How can a small protein grip a surface that water already serves well? This site on a sulfotransferase family protein from Bacillaceae is largely charged and polar, so a binder must repay the cost of displacing water with well-placed interactions of its own.

Target: MGRNSPPNITSISFYISFMRRKTMNEKKVAIFLHIPKSAGSTLRSILKKNYDSQELRIGNREEMIESLKNLSKEEMEKIKCINGHVLFGIHDYLNERPYNYYTMLRDPIEHVISEYYFIVRKPNNISYEKVKSMSFEEFVLSEEFTGRTSNRQTFFISGGAKDAIEIAKENLKNYFSIVGITEMFDESIYLFAKELGWEDYYYKKKNVTKSRPSREDFPAHLIEIIKKNNELDIELYNYGKQLLEEKIENLGNKKRGKMEQFIQKQDRINKSTKN

Starting 94-residue minibinder: METFTVEFNEENMKKLLEALGLPERISELTGEPLEGGDVFITNGVVAVTQSSEDEASSDQMPYSEFREKIEKNPEIKKLLQPQLDEMDKLVAAE

Structure prediction before any mutation:
């Protein structure tokens, strides 16, 4: 009996199970696991349009854990969404509330480039003095900064397990309701919005369209080193992209048409957001 | 949902955090510079979000607590006055 089939009289047990599942989905906390440098500020602006201040918690790392531990029972019951730089496993602090994960993955080469230029353009960053004294190649080869330059996305999705690509892929498959892709941002937003019932999910790009070198501006040998250092993230990204493309392919023609309309309107908004 | 959002630049966010007795979490915990934030005022609860390009952290408090602390700080109160006036009217109309 398919999920789209209405129950009949002889299927009372199935109907009861269906209604129980539906109620559980409506109570689920949406966990937006934000991998650094994966379009988090734009997503956060959309979240604030769709959740009020009692429903949405923003924080990262130990701060999020401490915040969740200090909530009263009543406060915890009102949460519908959490967002921040958290690892897979943060659901353990939701007082057994049901949950679904969501994330945005990014091309791993572009991710490493963004890590470097983010630091060297911010004099108040705690790593600024060390990293500004390095070339990008020295940064990529640095053992001190391996956590930023090597398989960082796999680290987040696996829950902090080193070299845990199979755990990360299993987690994407089994715990992440939708895996977004930064390079397919509008498609990702559309799918989040339809699953979570968001009414307003248009956005204004935060434009920091700074002139940053593209991957073509770097020597091929350095790009190959980055690829070698990020083989797990490349595999994870390709798998996540496959999952997203399958969800898009499984949309009906009407829903796919509405997604394309959203993308076209959002593109007009992006072009009109000036300079 | 009755909500108001007010964005703050870095300088004013630092003043707001001080007025509320909240730490600069972005600077102290992440190593990223504080760039600003916002105040998200809703029925009964206020969320104060401090942020940088890639990091954010929110603290929640009851509107009554927020209102009391802001009242004691005329500079910050002036920045928020239109939103405070609107929320105060909604409370008075009960």
């Amino acid at each position: 009996m398919g999920r789209n089939s209405p129950p009949n009289i002889t299927s009372i047990s199935f109907y009861i199970s269906f209604m129980r599942r539906k109620t559980m989905n409506e109570k689920k906390v949406a966990i937006f696991l934000h991998i650094p440098k994966s379009a988090g500020s734009t997503l956060r602006s959309i979240l604030k349009k769709n959740y009020d201040s009692q429903e949405l918690r923003i924080g990262n790392r130990e701060e999020m854990i401490e915040s969740l531990k200090n909530l009263s029972k009543e406060e915890m019951e009102k949460i519908k969404c959490i967002n921040g730089h958290v690892l897979f496993g943060i659901h353990d602090y939701l007082n057994e509330r049901p949950y679904n994960y969501y994330t945005m993955l990014r091309d791993p080469i572009e991710h490493v480039i963004s890590e470097y230029y983010f630091i060297v353009r911010k004099p108040n960053n705690i790593s600024y003095e060390k990293v500004k004294s390095m070339s990008f190649e020295e940064f990529v080869l640095s053992e001190e900064f391996t956590g930023r330059t090597s398989n960082r996305q796999t680290f987040f999705i696996s829950g902090g397990a080193k070299d845990a690509i199979e755990i990360a892929k299993e987690n994407l498959k089994n715990y992440f309701s939708i895996v977004g892709i930064t390079e397919m941002f509008d498609e990702s937003i559309y799918l989040f919005a339809k699953e979570l019932g968001w009414e307003d999910y248009y956005y204004k790009k935060k434009n920091v369209t700074k002139s940053r070198p593209s991957r073509e501006d770097f020597p091929a040998h350095l790009i190959e080193i980055i690829k070698k250092n990020n083989e797990l993230d490349i595999e994870l990204y390709n798998y996540g992209k496959q999952l997203l493309e399958e969800k898009i392919e499984n949309l009906g023609n009407k829903k796919r048409g509405k997604m394309e309309q959203f993308i076209q309107k959002q593109d007009r908004i992006n072009k009109s957001t000036k300079n | 949902m009755e909500t108001f959002t007010v964005e703050f630049n870095e300088e004013n966010m630092k003043k707001l955090l001080e007025a509320l007795g909240l730490p600069e979490r972005i600077s102290e915990l992440t190593g990223e510079p504080l760039e600003g934030g916002d105040v998200f005022i809703t029925n009964g609860v206020v969320a104060v979000t401090q942020s940088s390009e890639d990091e954010a952290s929110s603290d929640q408090m009851p509107y009554s607590e927020f209102r009391e602390k802001i009242e004691k700080n005329p500079e910050i109160k002036k920045l928020l006055q239109p939103q405070l006036d609107e929320m105060d009217k909604l409370v008075a109309a009960e």

Every structure and binding outcome here is predicted from a model of the interface, not measured. Each variant is compared with the parent sequence, the best design so far.

## Variant 1

Binder Glu35 pairs with target Lys122, while Asp54 hydrogen-bonds to target His34 and pairs with target Lys37. Do asparagine in place of Glu35 and glutamate in place of Asp54 tend to improve or spoil binding?

Prediction: They tend to spoil it. No reliable bound structure emerges. Either the lost charge or the longer acid could be responsible.

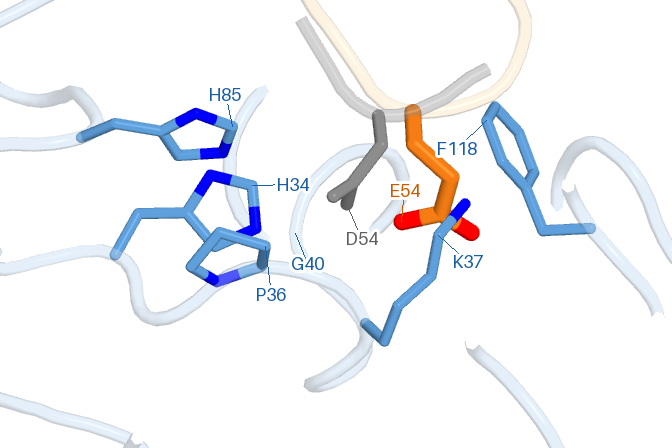
Glutamate in place of Asp54, with the old side chain gray, the new orange, and target residues including His34 and Lys37 blue. Throughout, dashed lines are the polar contacts of just the one model drawn; a bond that most other predictions lack is treated as absent in the text.

## Variant 2

Asp38, on the binder's second strand, forms a salt bridge with target Lys48. Does histidine in its place damage binding?

Prediction: It does; binding suffers greatly. The model cannot place the binder with confidence. Histidine, mostly neutral, probably cannot replace the acid's attraction to lysine.

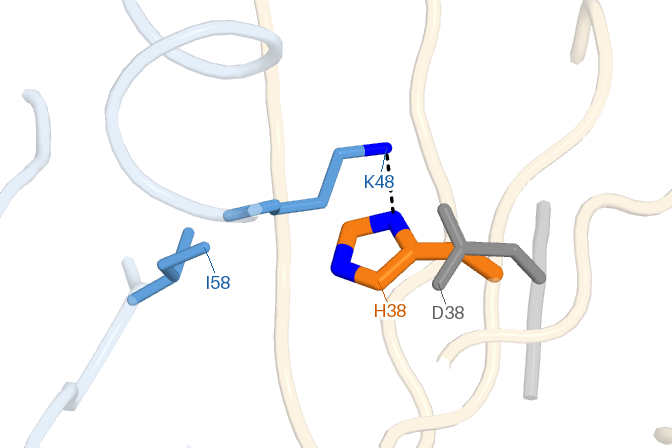
Histidine in place of Asp38, with target Lys48 and Ile58.

## Variant 3

Binder loop residue Arg25 forms a salt bridge with target Glu63. Does serine in its place improve binding?

Prediction: No, it makes binding far worse. The new contacts are uncertain, but serine has neither arginine's charge nor its reach, suggesting that this bridge matters.

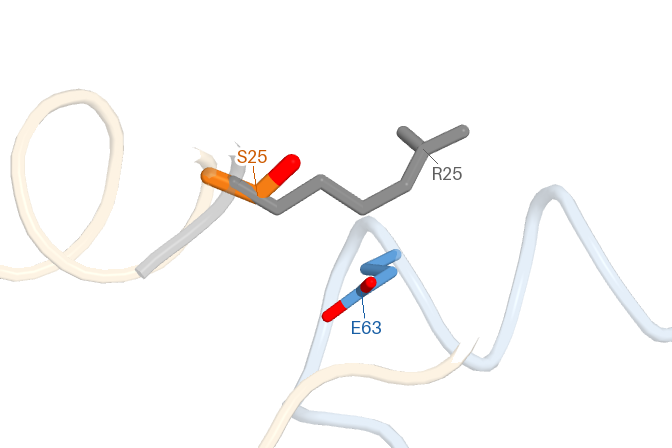
Serine in place of Arg25, with target Glu63.

## Variant 4

Binder Glu55 hydrogen-bonds to target Asn60 and His85, and Ala56 rests against target Arg44. Would threonine in place of Glu55 and glutamate in place of Ala56 alter binding?

Prediction: Yes, it becomes much weaker. No dependable complex results. Lost hydrogen bonds and crowding are both plausible causes.

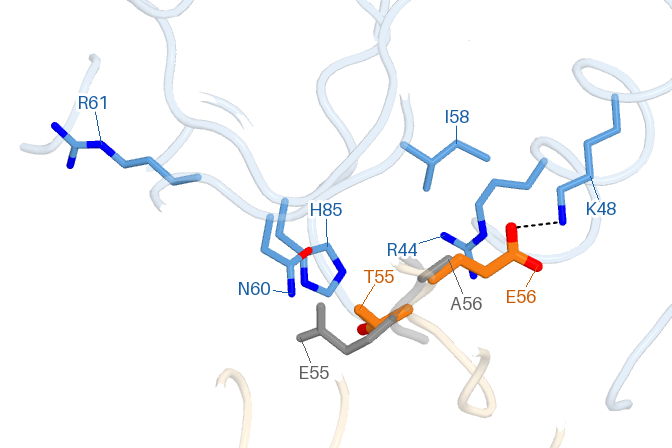
Threonine in place of Glu55 and glutamate in place of Ala56, with target Arg44, Asn60 and His85.

## Variant 5

Binder Arg25 pairs with target Glu63, while third-strand Val45 contacts target Ser53 and Gln54. Do histidine in place of Arg25 and leucine in place of Val45 help or spoil binding?

Prediction: They spoil it badly, leaving the bound arrangement unresolved. Losing Arg25 is costly on its own, so leucine's effect cannot be judged.

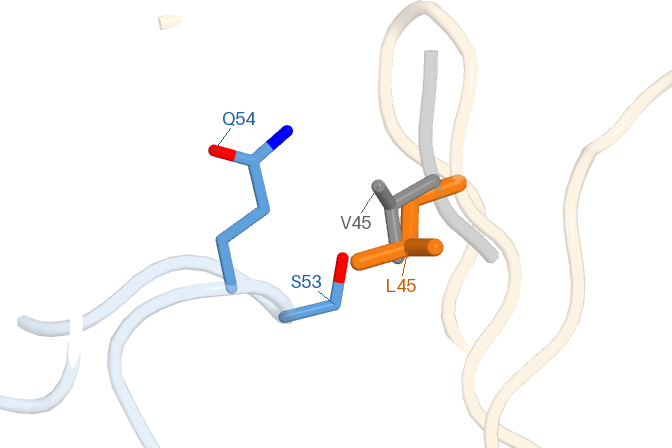
Leucine in place of Val45, with target Ser53 and Gln54.

## Variant 6

Binder loop residue Thr30 grazes target Asn60, and fourth-strand Ala56 leans on target Arg44. Do serine in place of Thr30 and glycine in place of Ala56 damage binding?

Prediction: They don't; binding improves, and both are carried forward. Ser30 meets target Asn125 and shares a backbone hydrogen bond with target Ile126, while Gly56 makes only faint contact. Nearby, binder Glu53 and Asp54 gain hydrogen bonds to target Ser41 and His85, respectively. Smaller residues may let the loops settle, though neither change earns separate credit.

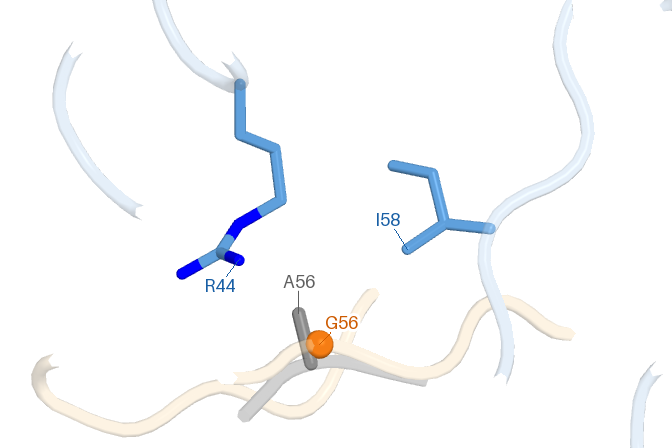
Glycine in place of Ala56, with target Arg44 and Ile58.

## Variant 7

Binder Glu35 pairs with target Lys122, and Gly56 skims target Arg44 and Ile58. Do isoleucine in place of Glu35 and tryptophan in place of Gly56 improve binding?

Prediction: No, they make it far worse. The model finds no convincing fit. Isoleucine cannot form the salt bridge, and tryptophan may be too bulky here.

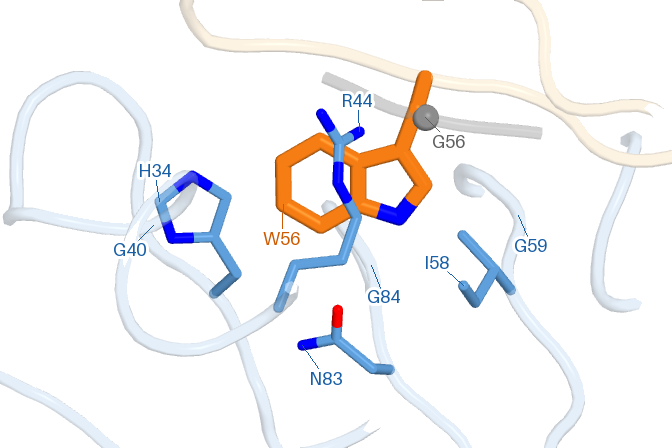
Tryptophan in place of Gly56, with target His34, Arg44 and Ile58.

## Variant 8

Phe40, on the binder's second strand, lies against target Asp52 and Ser53. Would arginine in its place make the variant bind any differently from the parent sequence?

Prediction: Yes, more strongly, and the change is kept. Arg40 lies along target Lys48 and hydrogen-bonds to the backbone of target Tyr51. A flexible hydrogen-bond donor seems to suit this polar patch better than an aromatic ring, even though binder Thr42 loses hydrogen bonds to target Ser53.

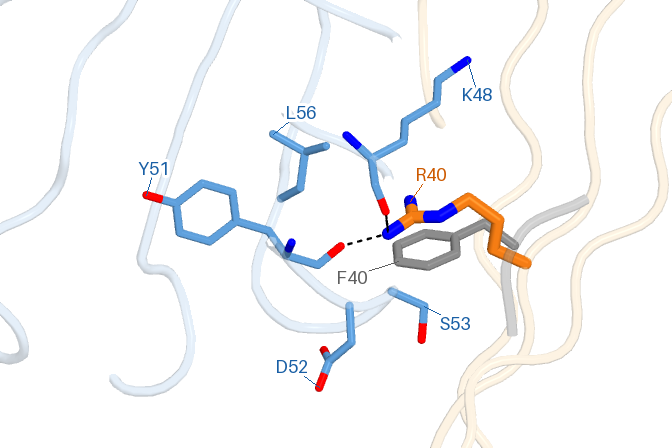
Arginine in place of Phe40, with target Lys48, Tyr51, Asp52 and Ser53.

## Variant 9

In the updated parent sequence, Ser30 only brushes target Ile126 and Arg148. Does alanine in its place tend to improve or spoil binding?

Prediction: It seems to do neither, so serine stays. Ala30 makes no lasting target contact, and the serine hydroxyl apparently contributes little.

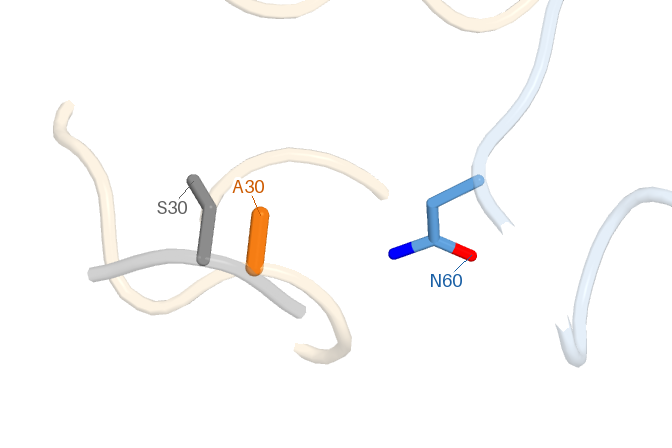
Alanine in place of Ser30, with target Asn60.

## Variant 10

Binder loop residue Glu53 pairs with target Lys122, touches target Phe118 and bonds through its backbone to target Ser41. Does glycine in its place damage binding?

Prediction: It does; binding suffers. Gly53 offers only a backbone hydrogen bond to target Arg44, which probably cannot repay the lost charge and packing.

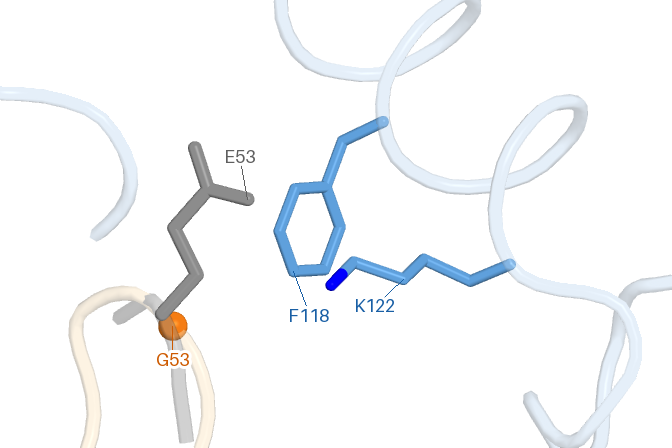
Glycine in place of Glu53, with target Phe118 and Lys122.

## Variant 11

Binder Asp38 still forms its salt bridge with target Lys48. Does threonine in its place improve binding?

Prediction: No, it makes binding worse. Thr38 scarcely reaches the lysine. Threonine generally suits strands, but the lost salt bridge appears to count for more.

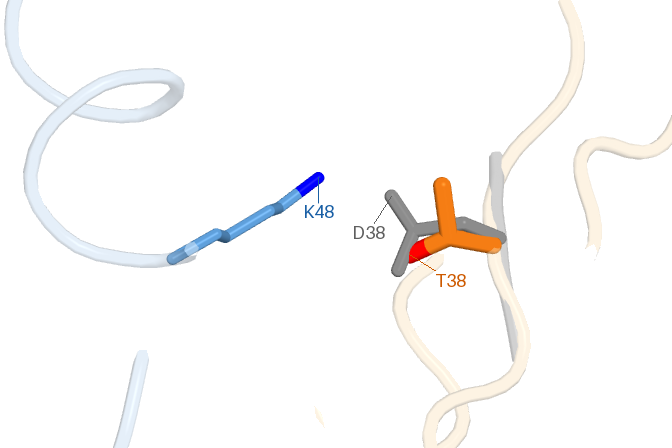
Threonine in place of Asp38, with target Lys48.

## Variant 12

Binder Glu35 pairs with target Lys122, while fourth-strand Gln60 hydrogen-bonds to target Arg57 and the backbone of target Ser53 and Leu56. Would aspartate in place of Glu35 and glutamate in place of Gln60 alter binding?

Prediction: Yes, it weakens. Asp35 has no steady partner, and Glu60 gains a salt bridge to target Arg57 but loses the bonds to the backbone. Aspartate may be too short, and glutamate lacks glutamine's hydrogen-bond donor; either could explain the decline.

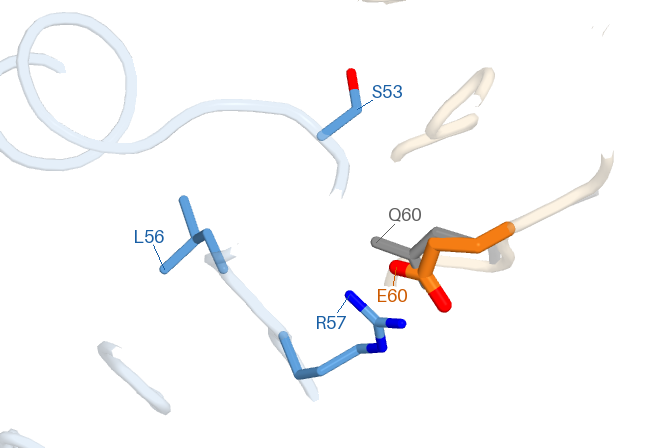
Glutamate in place of Gln60, with target Ser53, Leu56 and Arg57.

## Variant 13

Binder loop residue Glu32 pairs with target Lys37 and rests on target Phe118. Does isoleucine in its place tend to help or spoil binding?

Prediction: It tends to spoil it. Ile32 keeps the contact with the ring but loses the salt bridge, the likely cost.

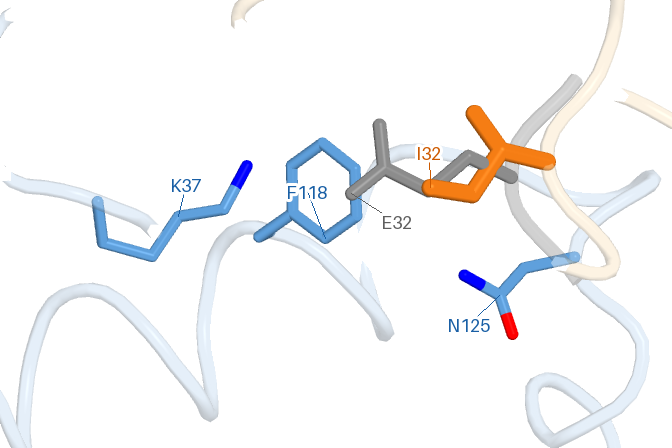
Isoleucine in place of Glu32, with target Lys37, Phe118 and Asn125.

## Variant 14

Binder Asp38 sits against target Lys48 as an ion pair. Does glutamate in its place damage binding?

Prediction: It does; binding suffers. Glu38 keeps both the packing and the salt bridge, so its contacts do not explain the result. The extra length may shift how the binder sits.

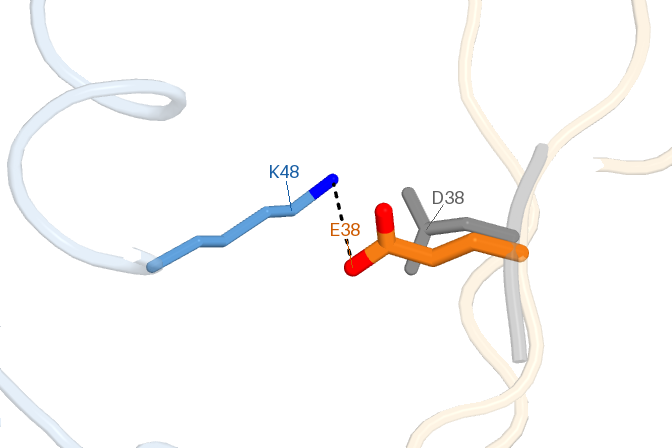
Glutamate in place of Asp38, with target Lys48.

## Variant 15

Thr42, on the binder's second strand, touches target Asp52 and bonds through its backbone to target Ser53. Does serine in its place improve binding?

Prediction: No, it's roughly neutral, and threonine stays. Ser42 adds hydrogen bonds to target Ser53 but gives up the packing against target Asp52, perhaps an even trade.

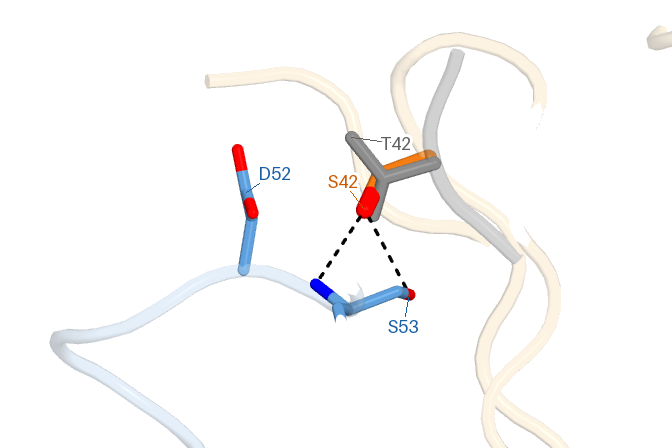
Serine in place of Thr42, with target Asp52 and Ser53.

## Variant 16

Ser51, on the binder's third strand, lightly contacts target Arg44 and Lys48. Would aspartate in its place make the variant bind any differently?

Prediction: Yes, more strongly, and the change is kept. Asp51 forms salt bridges with both residues, which probably explains the gain. Binder loop contacts also rearrange, but similar shifts accompany neutral and weaker variants.

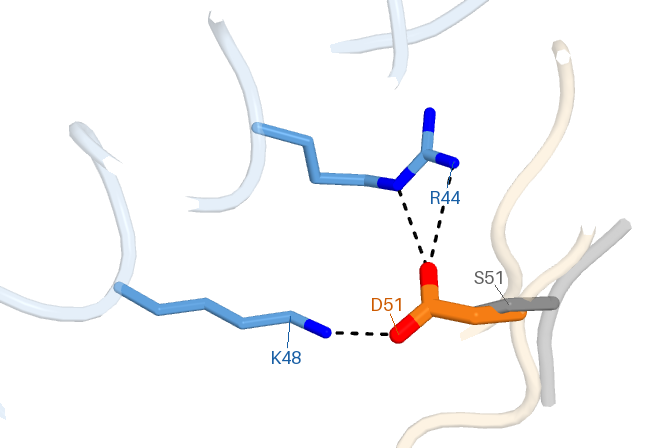
Aspartate in place of Ser51, with target Arg44 and Lys48.

## What the target wants

Variant 16 is the best design overall, with far better predicted binding than the start and a confidently modelled interface. It carries serine in place of Thr30, arginine in place of Phe40, aspartate in place of Ser51 and glycine in place of Ala56.

Final sequence: METFTVEFNEENMKKLLEALGLPERISELSGEPLEGGDVRITNGVVAVTQDSEDEGSSDQMPYSEFREKIEKNPEIKKLLQPQLDEMDKLVAAE

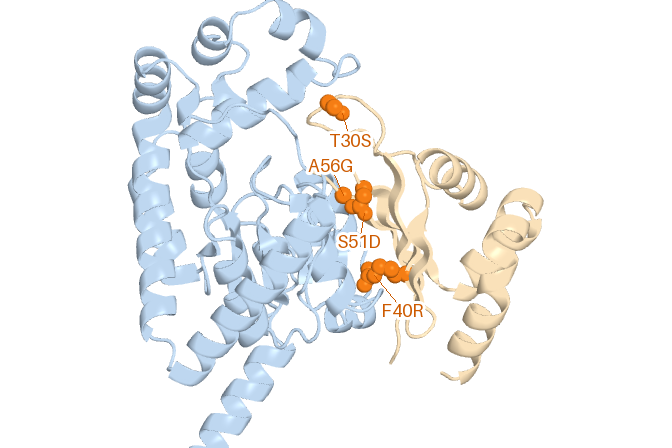
The final complex, with the target pale blue, the binder pale orange and the changed side chains as orange spheres.

The predictions favor binder acids facing the target's basic residues: aspartate at 38 for target Lys48, aspartate at 51 for target Arg44 and Lys48, and glutamate at 53 for target Lys37 and Lys122. Glutamate also beats isoleucine at 32, although its salt bridge is absent from the final model. Arginine is favored at 25, opposite target Glu63, and at 40, where it reaches the target backbone.

Changes tested only in pairs give more tentative support for keeping binder Glu35, Asp54, Glu55 and Gln60, with a very small residue at 56. Positions 30 and 42 tolerate the small substitutions tried. The predictions discourage trading salt bridges for neutral side chains, and they warn against treating aspartate and glutamate as interchangeable, since length appears to matter along with charge.